# Tuning a nanobody against a TfoX/Sxy family protein

The nanobody covered a mostly helical surface on its target, a TfoX/Sxy family protein from Alphaproteobacteria. One helix offered alanine, leucine and isoleucine side chains flanked by arginines, with a second helix and the N-terminal loop nearby. Every structure and outcome described here was predicted by computation, and none was measured.

Target sequence: MSKQKEVPEHVARLRLIAAAKDLEEKRMFGGHSFYRNGNMVCCASKTGMMARVGKEAEAEALKHPHALPFDRTGRRMGGMVDIALEGIKRDDDLLMWVERALAFVSTLPPKEPKKKKDKVA

Starting nanobody: QLQLVESGGGLVQAGGSMRLSCAASGSIIDKGMGWHRQAPGKQRELVAAIYYSLTVYDDSVKGRFTISRDNTKNTVYLQMNSLKVEDTAVYYCARYSLTYPYKDYWGQGTQVTVSS

Here is the predicted structure of the unmutated complex.
């Protein structure tokens, strides 16, 4: 029981999909975030996941069961959808949300952290 | 200490079939398992992964490759059909760390060579 810290089942499933889709995982603010070329694709939370589908696709994405506008910080963030655990219970639904987010994020230019200019050794 | 031992690689003619096996030294029931490959001069890339009923494939192998497992033998398989020359690579078995601490485990690899 205390041999290793367990992760929620949806996080484990997302980590497998992230490996298959070559996404980079980062742990931020108590969640598991997954990136492509420095752009966030999705983020798992304790109670579900957020998917970055883009503003143009948001209205259609919100027609799906258990999908709500993302409002985690007390204000709505356009282009992001919050999906409850029930909405990702089936593997097909989980894969669909990741693929929708990847379709949008793949249209974005690469985003790398700015680095300070280093001395030449 | 976890060990992963790949087998089943070798030379095969294009259009042919081959099955890779990966025997794990421990239970794989609750583990994420996968196959990766590395062609000369290229980065290692995922081929297929499995976790319980969830399977995910790279687009280049969908419909041709099937990942499966036998939990009683602690073994994961990769069935490769309709092989192409571009499938030539060293194939590595992986066990993903889906829990803390996050450390993946890798086998030594098995060569697959597809001749035209």
């Amino acid at each position: 029981m205390s041999k290793q810290k367990e992760v929620p089942e949806h996080v484990a499933r997302l980590r497998l999909i992230a490996a298959a889709k070559d996404l980079e995982e980062k742990r931020m603010f108590g969640g598991h975030s997954f990136y492509r070329n420095g752009n966030m694709v999705c983020c798992a939370s304790k109670t579900g996941m957020m998917a970055r589908v883009g503003k143009e696709a948001e209205a259609e994405a919100l027609k799906h069961p258990h999908a709500l506008p993302f409002d985690r910080t007390g204000r709505r963030m356009g282009g992001m959808v919050d999906i409850a655990l029930e909405g990702i219970k089936r593997d097909d639904d989980l894969l669909m949300w990741v693929e929708r987010a990847l379709a949008f994020v793949s249209t974005l230019p690469p985003k790398e952290p700015k680095k300070k200019k280093d001395k030449v050794a | 200490q976890l060990q992963l031992v790949e087998s089943g690689g070798g030379l095969v003619q294009a259009g042919g079939s081959m099955r890779l096996s990966c025997a794990a030294s421990g239970s794989i029931i609750d583990k994420g398992m996968g196959w990766h490959r590395q062609a000369p001069g290229k980065q290692r890339e995922l081929v297929a992964a499995i976790y319980y009923s969830l399977t995910v494939y790279d687009d280049s192998v969908k419909g041709r490759f099937t990942i499966s497992r036998d939990n009683t033998k602690n073994t994961v398989y990769l069935q490769m059909n309709s092989l192409k020359v571009e499938d030539t690579a060293v194939y590595y078995c992986a066990r993903y760390s889906l829990t803390y601490p996050y450390k993946d485990y890798w086998g030594q690899g098995t060569q697959v060579t597809v001749s035209s």

Residues are numbered sequentially along each chain, without an antibody numbering scheme. At the start, the binder's CDR2 and CDR3 loops made most of the contacts, while its framework residue Leu46 rested on target Ala19 and Ala20. Each round applied one or more swaps to the current lead, the best design so far, and was judged against it.

## Round 1: Leu54→Arg

Binder Leu54, in CDR2, lay against target Arg13, Leu16, Ile17, Asp91 and Leu95, with a backbone hydrogen bond to Asp91. With arginine there, the modelled interaction became much weaker, and the swap was dropped. No reliable pose emerged, probably because a long, charged side chain suited neither the nonpolar patch between the helices nor the neighbouring target Arg13.

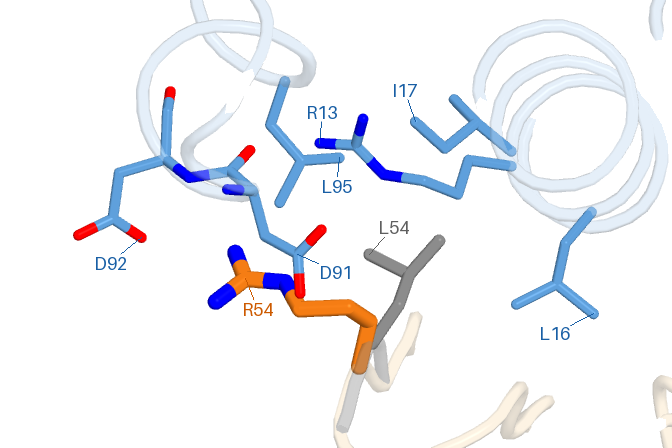
Leu54→Arg laid onto the earlier pose, with the old side chain gray, the new one orange, and target residues including Arg13, Leu16, Ile17 and Asp91 blue. In every panel, a dashed line is a polar contact in that particular model; the text goes by what most predictions agree on, which may be fewer bonds.

## Round 2: Lys31→Ile and Thr99→Asn

In the binder, CDR1 Lys31 only grazed target Gln4, while CDR3 Thr99 hydrogen-bonded to it. The pair of swaps strengthened the modelled interaction, and this design became the current lead.

Ile31 made no lasting contact, and Asn99 brushed target Gln4, Lys5, Glu6, Val7 and Arg15. Such light contacts did not explain the gain, and neither swap could be credited alone.

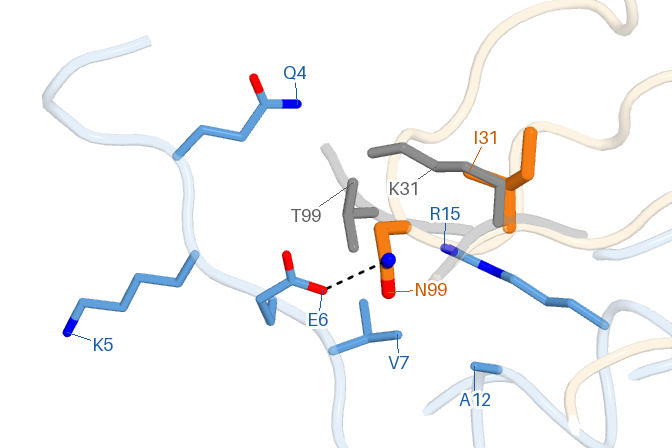
Thr99→Asn and Lys31→Ile, with target Gln4 to Val7, Ala12 and Arg15.

## Round 3: Ser53→Arg and Tyr100→Trp

The binder's Ser53 hydrogen-bonded to target Asp91 from CDR2, and its Tyr100 skimmed target Gln4 from CDR3. The modelled interaction was far weaker after these swaps, so both were discarded. The binder could not be placed with confidence. Although arginine can pair with aspartate, it may have been too long for the space serine occupied; the bulkier tryptophan could also have contributed.

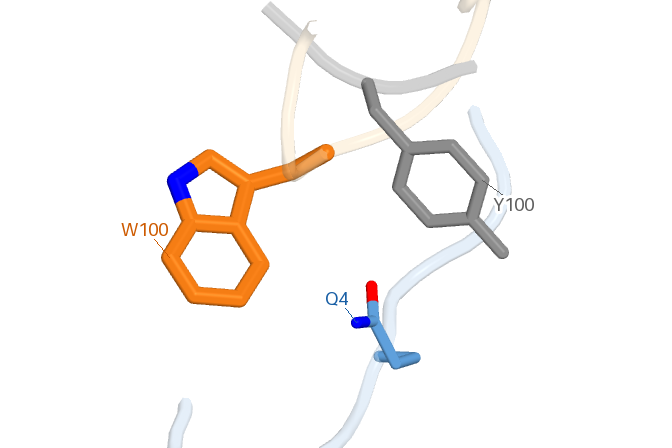
Tyr100→Trp, shown with target Gln4.

## Round 4: Tyr51→Gln, Ser53→Lys, Thr55→Tyr and Pro101→Val

In CDR2, Tyr51 covered target Ala12, Arg13 and Leu16, Ser53 bonded to target Asp91, and Thr55 just reached target Leu95. CDR3 Pro101 had no regular partner. Together the swaps made the modelled interaction much weaker, and the current lead stayed. No convincing pose remained. Losing an aromatic surface and a short hydrogen-bonding side chain at once was a plausible cause, though the four effects could not be separated.

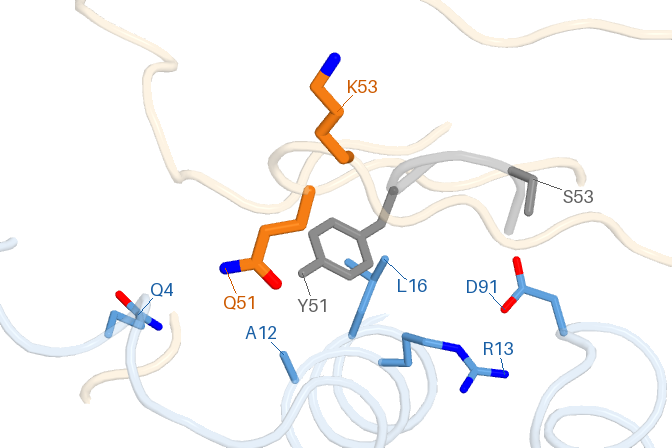
Tyr51→Gln and Ser53→Lys, with target Ala12, Arg13, Leu16 and Asp91.

## Round 5: Asp30→Asn, Leu98→Thr, Asn99→Gly and Asp104→Thr

CDR3 Leu98 sat against target Ala12, Arg15 and Leu16, and its backbone bonded to Arg15. Binder Asn99 made only glancing contacts, while Asp30 and Asp104 made no steady ones. A much weaker modelled interaction ruled this variant out.

The pose shifted, leaving Thr98 barely reaching target Arg15 and the other new residues without stable partners. Binder Val56 gained contact with target Ile17, but Tyr51 lost target Arg13, Ser53 its bond to target Asp91, and Leu54 its contact with target Leu16. A smaller residue at 98 and a flexible glycine may have loosened CDR3 enough to unsettle CDR2.

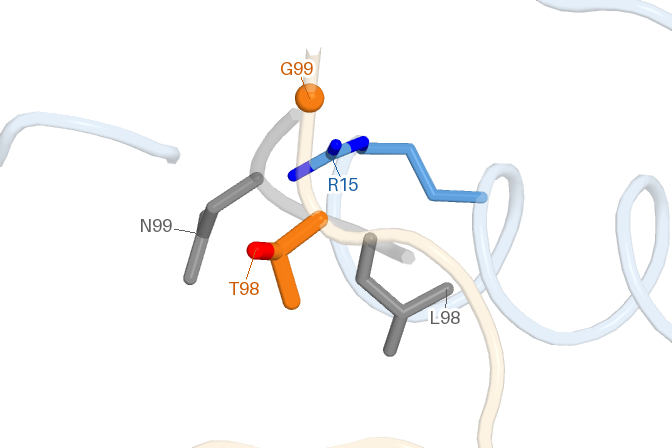
Leu98→Thr and Asn99→Gly near target Arg15, with the old binder laid onto the new pose.

## Round 6: Gly32→Val and Ile50→Val

CDR1 Gly32 and CDR2 Ile50 each touched target Leu16 only faintly. Changing both to valine weakened the modelled interaction sharply, and neither was kept. There was no dependable pose. The old contacts offered little explanation, but a branched residue in place of glycine may have strained the binder's own structure.

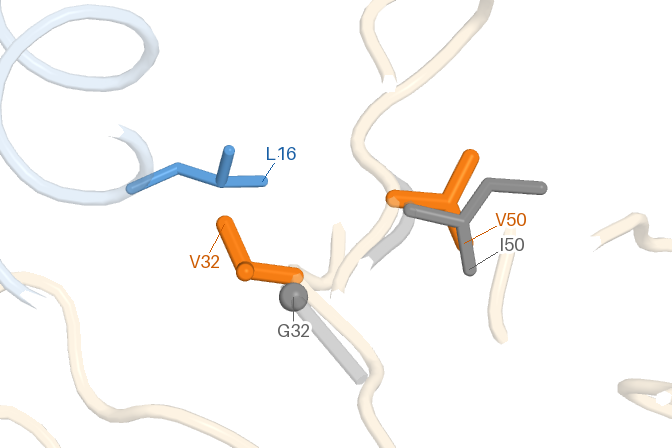
Gly32→Val and Ile50→Val, with target Leu16.

## Round 7: Tyr96→Trp

Tyr96, in CDR3, leaned on target Leu16 and Ala19. Tryptophan left the modelled interaction far weaker and was rejected. With no trustworthy pose to inspect, the reason was uncertain: the larger ring may not have fitted against the helix, or the tyrosine hydroxyl may have mattered.

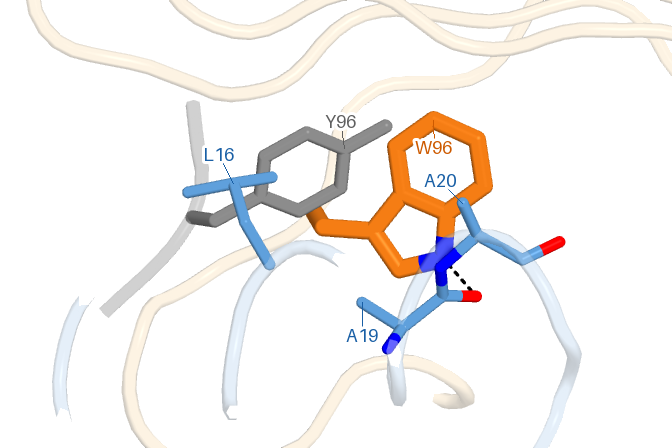
Tyr96→Trp beside target Leu16, Ala19 and Ala20.

## Round 8: Asn99→Ser

Binder Asn99 lightly touched the target's N-terminal loop and Arg15. The modelled interaction was about as strong with serine, so the current lead kept asparagine. Ser99 grazed only target Arg15, suggesting that the light contacts with the loop added little at this stage.

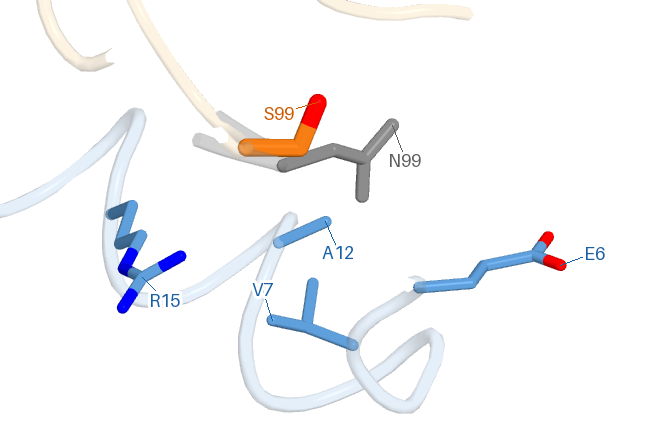
Asn99→Ser, with target Glu6, Val7, Ala12 and Arg15.

## Round 9: Leu54→Arg

This swap recurred, now in the binder carrying Ile31 and Asn99. Leu54 still bridged target Arg13, Leu16 and Ile17 on one helix and Asp91 and Leu95 on the other. Again the modelled interaction became much weaker, and leucine stayed. The lack of a reliable pose in both backgrounds supported the idea that this site needed a nonpolar side chain.

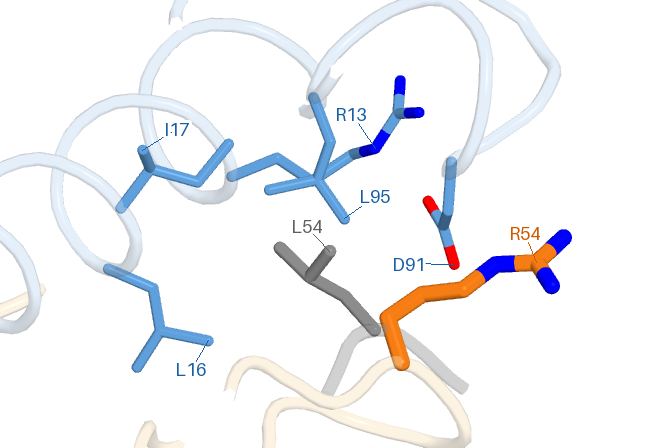
Leu54→Arg laid onto the earlier pose, among target Arg13, Leu16, Ile17, Asp91 and Leu95.

## Round 10: Tyr51→Phe

Binder Tyr51 lay across target Ala12, Arg13 and Leu16, and phenylalanine removed only its hydroxyl. The modelled interaction weakened greatly, so tyrosine was retained. No pose was predicted with confidence. The ring alone seemed insufficient, although the contacts showed no hydrogen bond to the target that would explain why.

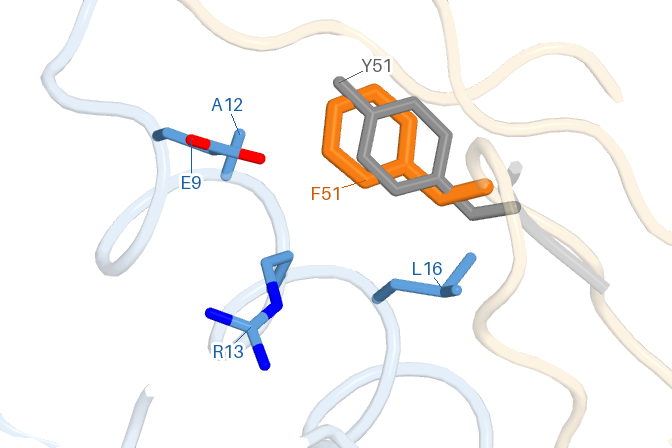
Tyr51→Phe, with target Glu9, Ala12, Arg13 and Leu16.

## Round 11: Ala49→Asp

Ala49, in CDR2, pressed against target Leu16. Aspartate gave a much weaker modelled interaction and was set aside. The binder found no clear placement, probably because a larger, charged group would have had to shed water to sit against leucine.

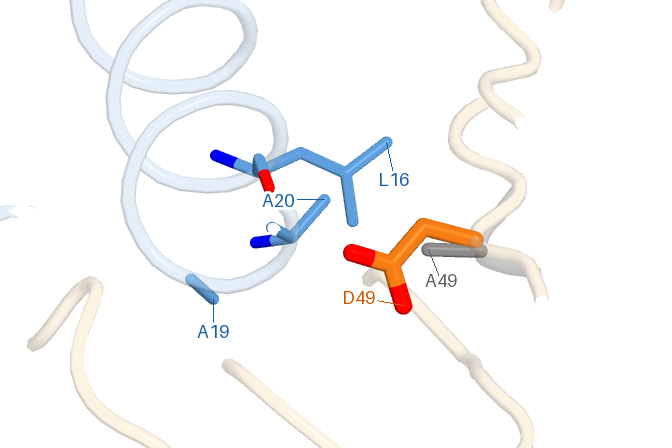
Ala49→Asp laid onto the earlier pose, near target Leu16, Ala19 and Ala20.

## Round 12: Tyr51→Glu, Ser53→His, Tyr96→Ile and Pro101→Gln

Between them, binder Tyr51 and Tyr96 covered target Ala12, Arg13, Leu16 and Ala19. Binder Ser53 bonded to target Asp91, and Pro101 had no consistent contact. The modelled interaction came out far weaker, leaving the current lead unchanged. No credible pose formed. Removing both aromatic rings from the helix face may have been responsible, but no single swap was isolated.

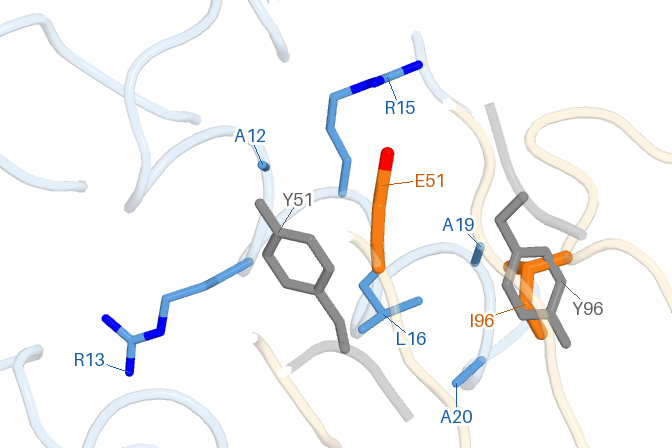
Tyr51→Glu and Tyr96→Ile, with target residues including Ala12, Arg13, Leu16 and Ala19.

## Round 13: Tyr52→Leu, Ser53→Thr, Tyr102→Phe and Asp104→Ala

Of these binder residues, only Ser53 had a steady contact in the current lead, its bond to target Asp91. Tyr52 sat beside it in CDR2, and the other two lay in CDR3. The modelled interaction grew stronger, and all four swaps were carried forward.

Leu52 now met target Glu9, Thr53 kept the bond to target Asp91, and Phe102 rested on target Ala19. Meanwhile, binder Tyr51, Tyr96 and Leu98 lost their packing against target Leu16, Ala19 and Arg15, respectively. The new nonpolar contacts may have outweighed those losses, with threonine preserving a hydroxyl at 53, but the gain belonged to the set.

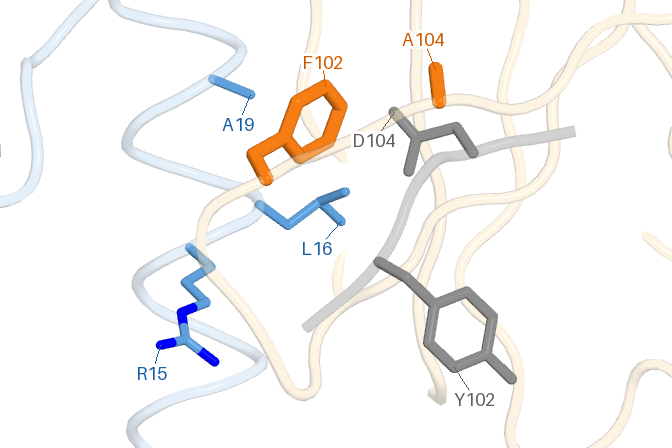
Tyr102→Phe and Asp104→Ala with target Arg15, Leu16 and Ala19, the old binder laid onto the new pose.

## Round 14: Leu98→Thr

Binder Leu98 now touched target Ala12 and bonded through its backbone to target Arg15. Threonine on its own weakened the modelled interaction and was not kept. The backbone bond survived but the Ala12 contact did not, suggesting that leucine's longer nonpolar side chain was useful in itself.

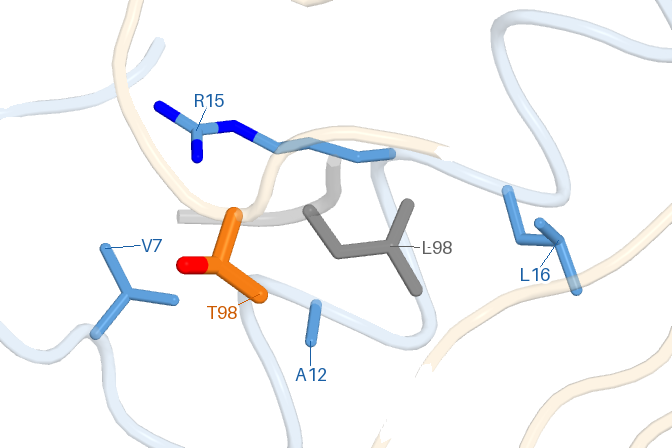
Leu98→Thr, with target Val7, Ala12, Arg15 and Leu16.

## Round 15: Ser97→Asp

CDR3 Ser97 had bonded through its backbone to target Arg15 at the start, but by now had no persistent contact. With aspartate, the modelled interaction became stronger, giving a new current lead.

Asp97 also lacked a steady target partner, but binder Pro101 came to rest on target Glu25. The benefit may therefore have been indirect, perhaps through a change in the shape of CDR3.

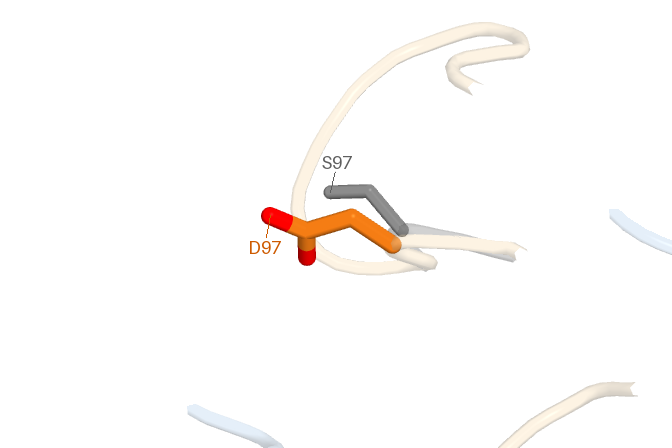
Ser97→Asp, with no target residue close enough to be drawn.

## Round 16: Thr53→Val and Val56→Thr

In CDR2, Thr53 hydrogen-bonded to target Asp91, and Val56 nestled against target Leu16, Ile17 and Ala20. Exchanging them made the modelled interaction much weaker, and both swaps were dropped. No secure pose was found. Because these side chains are similar in shape, polarity was the likely cause: a hydroxyl was removed beside a carboxylate and another added to a nonpolar patch. Either could have done the damage.

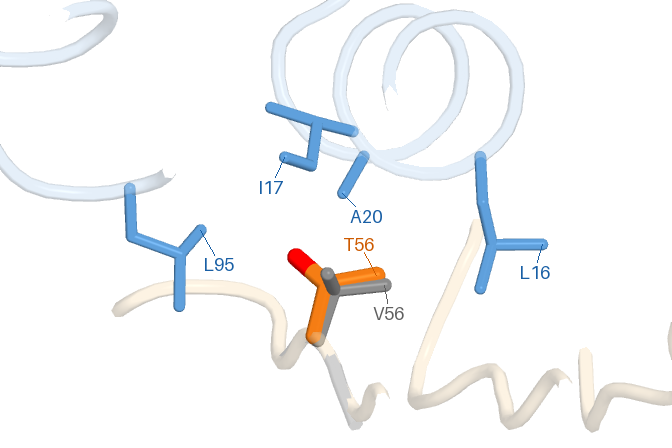
Val56→Thr laid onto the earlier pose, with target Leu16, Ile17, Ala20 and Leu95.

## Round 17: Tyr100→Glu

Binder Tyr100 had only marginal contact with target Arg15. The strength of the modelled interaction hardly changed, and tyrosine stayed. Glu100 likewise only brushed that arginine, so an opposite charge at this peripheral position apparently brought no net benefit.

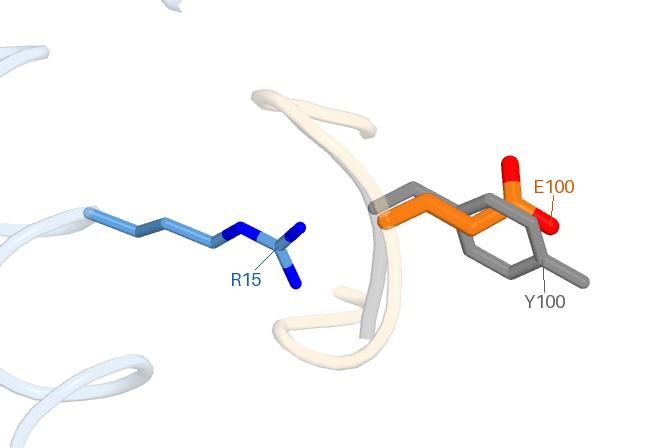
Tyr100→Glu, shown with target Arg15.

## Round 18: Asp30→Ser, Tyr51→Gly, Leu98→Phe and Asn99→Arg

Binder Asp30 had no steady contact, Tyr51 covered target Ala12 and Arg13, and Leu98 met target Ala12 and Leu16. Binder Asn99 now bonded to the backbone of target Val7, and the backbones of both Leu98 and Asn99 bonded to target Arg15.

These swaps greatly weakened the modelled interaction and were discarded. The pose became uncertain. Losing the Tyr51 ring was a plausible cause given round 10, though crowding at 98 or repulsion between binder Arg99 and target Arg15 may have contributed.

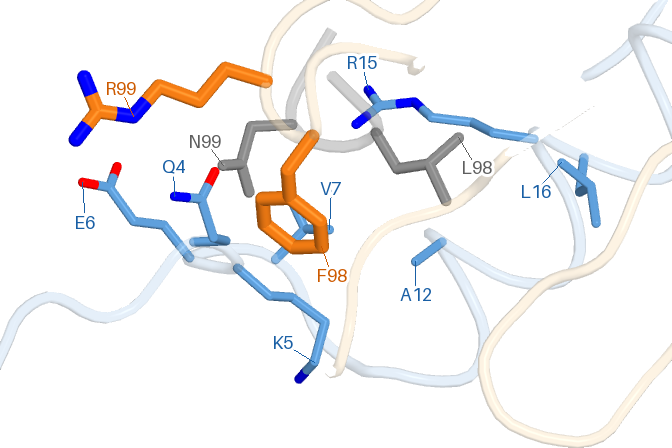
Leu98→Phe and Asn99→Arg laid onto the earlier pose, with target residues including Val7, Ala12, Arg15 and Leu16.

## Round 19: Ile31→Asn and Leu98→Tyr

CDR1 Ile31 had no stable partner, while CDR3 Leu98 lay against target Ala12 and Leu16 and kept its backbone bond to target Arg15. The modelled interaction was much weaker, and the current lead stood. No well-defined pose resulted. Tyrosine may have been too bulky for leucine's place, although an effect of Asn31 could not be excluded.

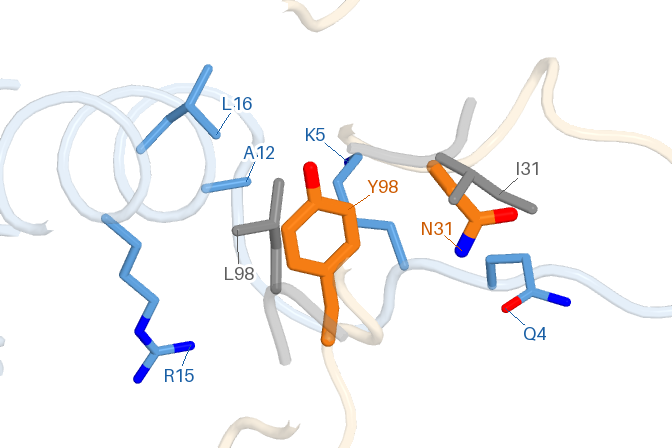
Leu98→Tyr and Ile31→Asn laid onto the earlier pose, with target Gln4, Lys5, Ala12, Arg15 and Leu16.

## The final design and what this target wants

The best design came from round 15, and its modelled interaction was much stronger than the starting nanobody's. It carried Lys31→Ile, Tyr52→Leu, Ser53→Thr, Ser97→Asp, Thr99→Asn, Tyr102→Phe and Asp104→Ala.

Final sequence: QLQLVESGGGLVQAGGSMRLSCAASGSIIDIGMGWHRQAPGKQRELVAAIYLTLTVYDDSVKGRFTISRDNTKNTVYLQMNSLKVEDTAVYYCARYDLNYPFKAYWGQGTQVTVSS

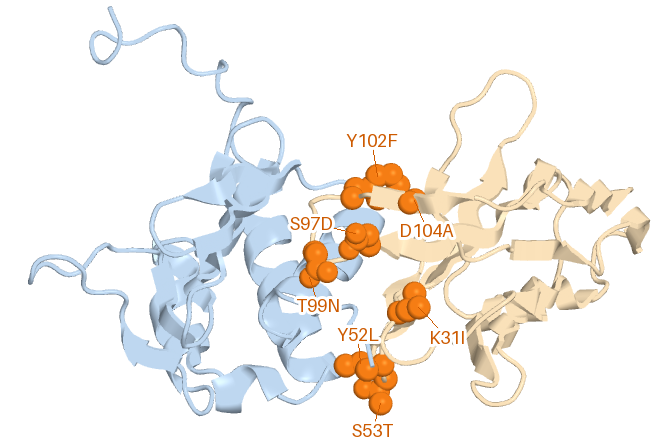
The whole final complex, with the target pale blue, the binder pale orange, and side chains that differ from the start as orange spheres.

The predictions favored a closely fitted, largely nonpolar cover for the target helix around Leu16. On the binder, that meant a small Ala49, tyrosines at 51 and 96, and aliphatic Leu54, Val56 and Leu98. Binder Leu46, Leu52 and Pro101 extended the cover, whereas Phe102's contact did not persist in the final model.

Among the polar contacts, the favored designs kept a small hydroxyl-bearing residue at binder position 53 for target Asp91, along with CDR3 backbone bonds to target Arg15. Binder positions 99 and 100 were more forgiving, accepting serine and glutamate respectively.

The predictions argued against arginine at binder position 54, aspartate at 49 and threonine at 98. Less certainly, because the swaps came in groups, they disfavored large residues at 53, a polar one at 56 and aromatics at 98. Even Tyr51→Phe and Tyr96→Trp were changes to avoid, so at the centre of this interface the models called for a close match in both size and polarity.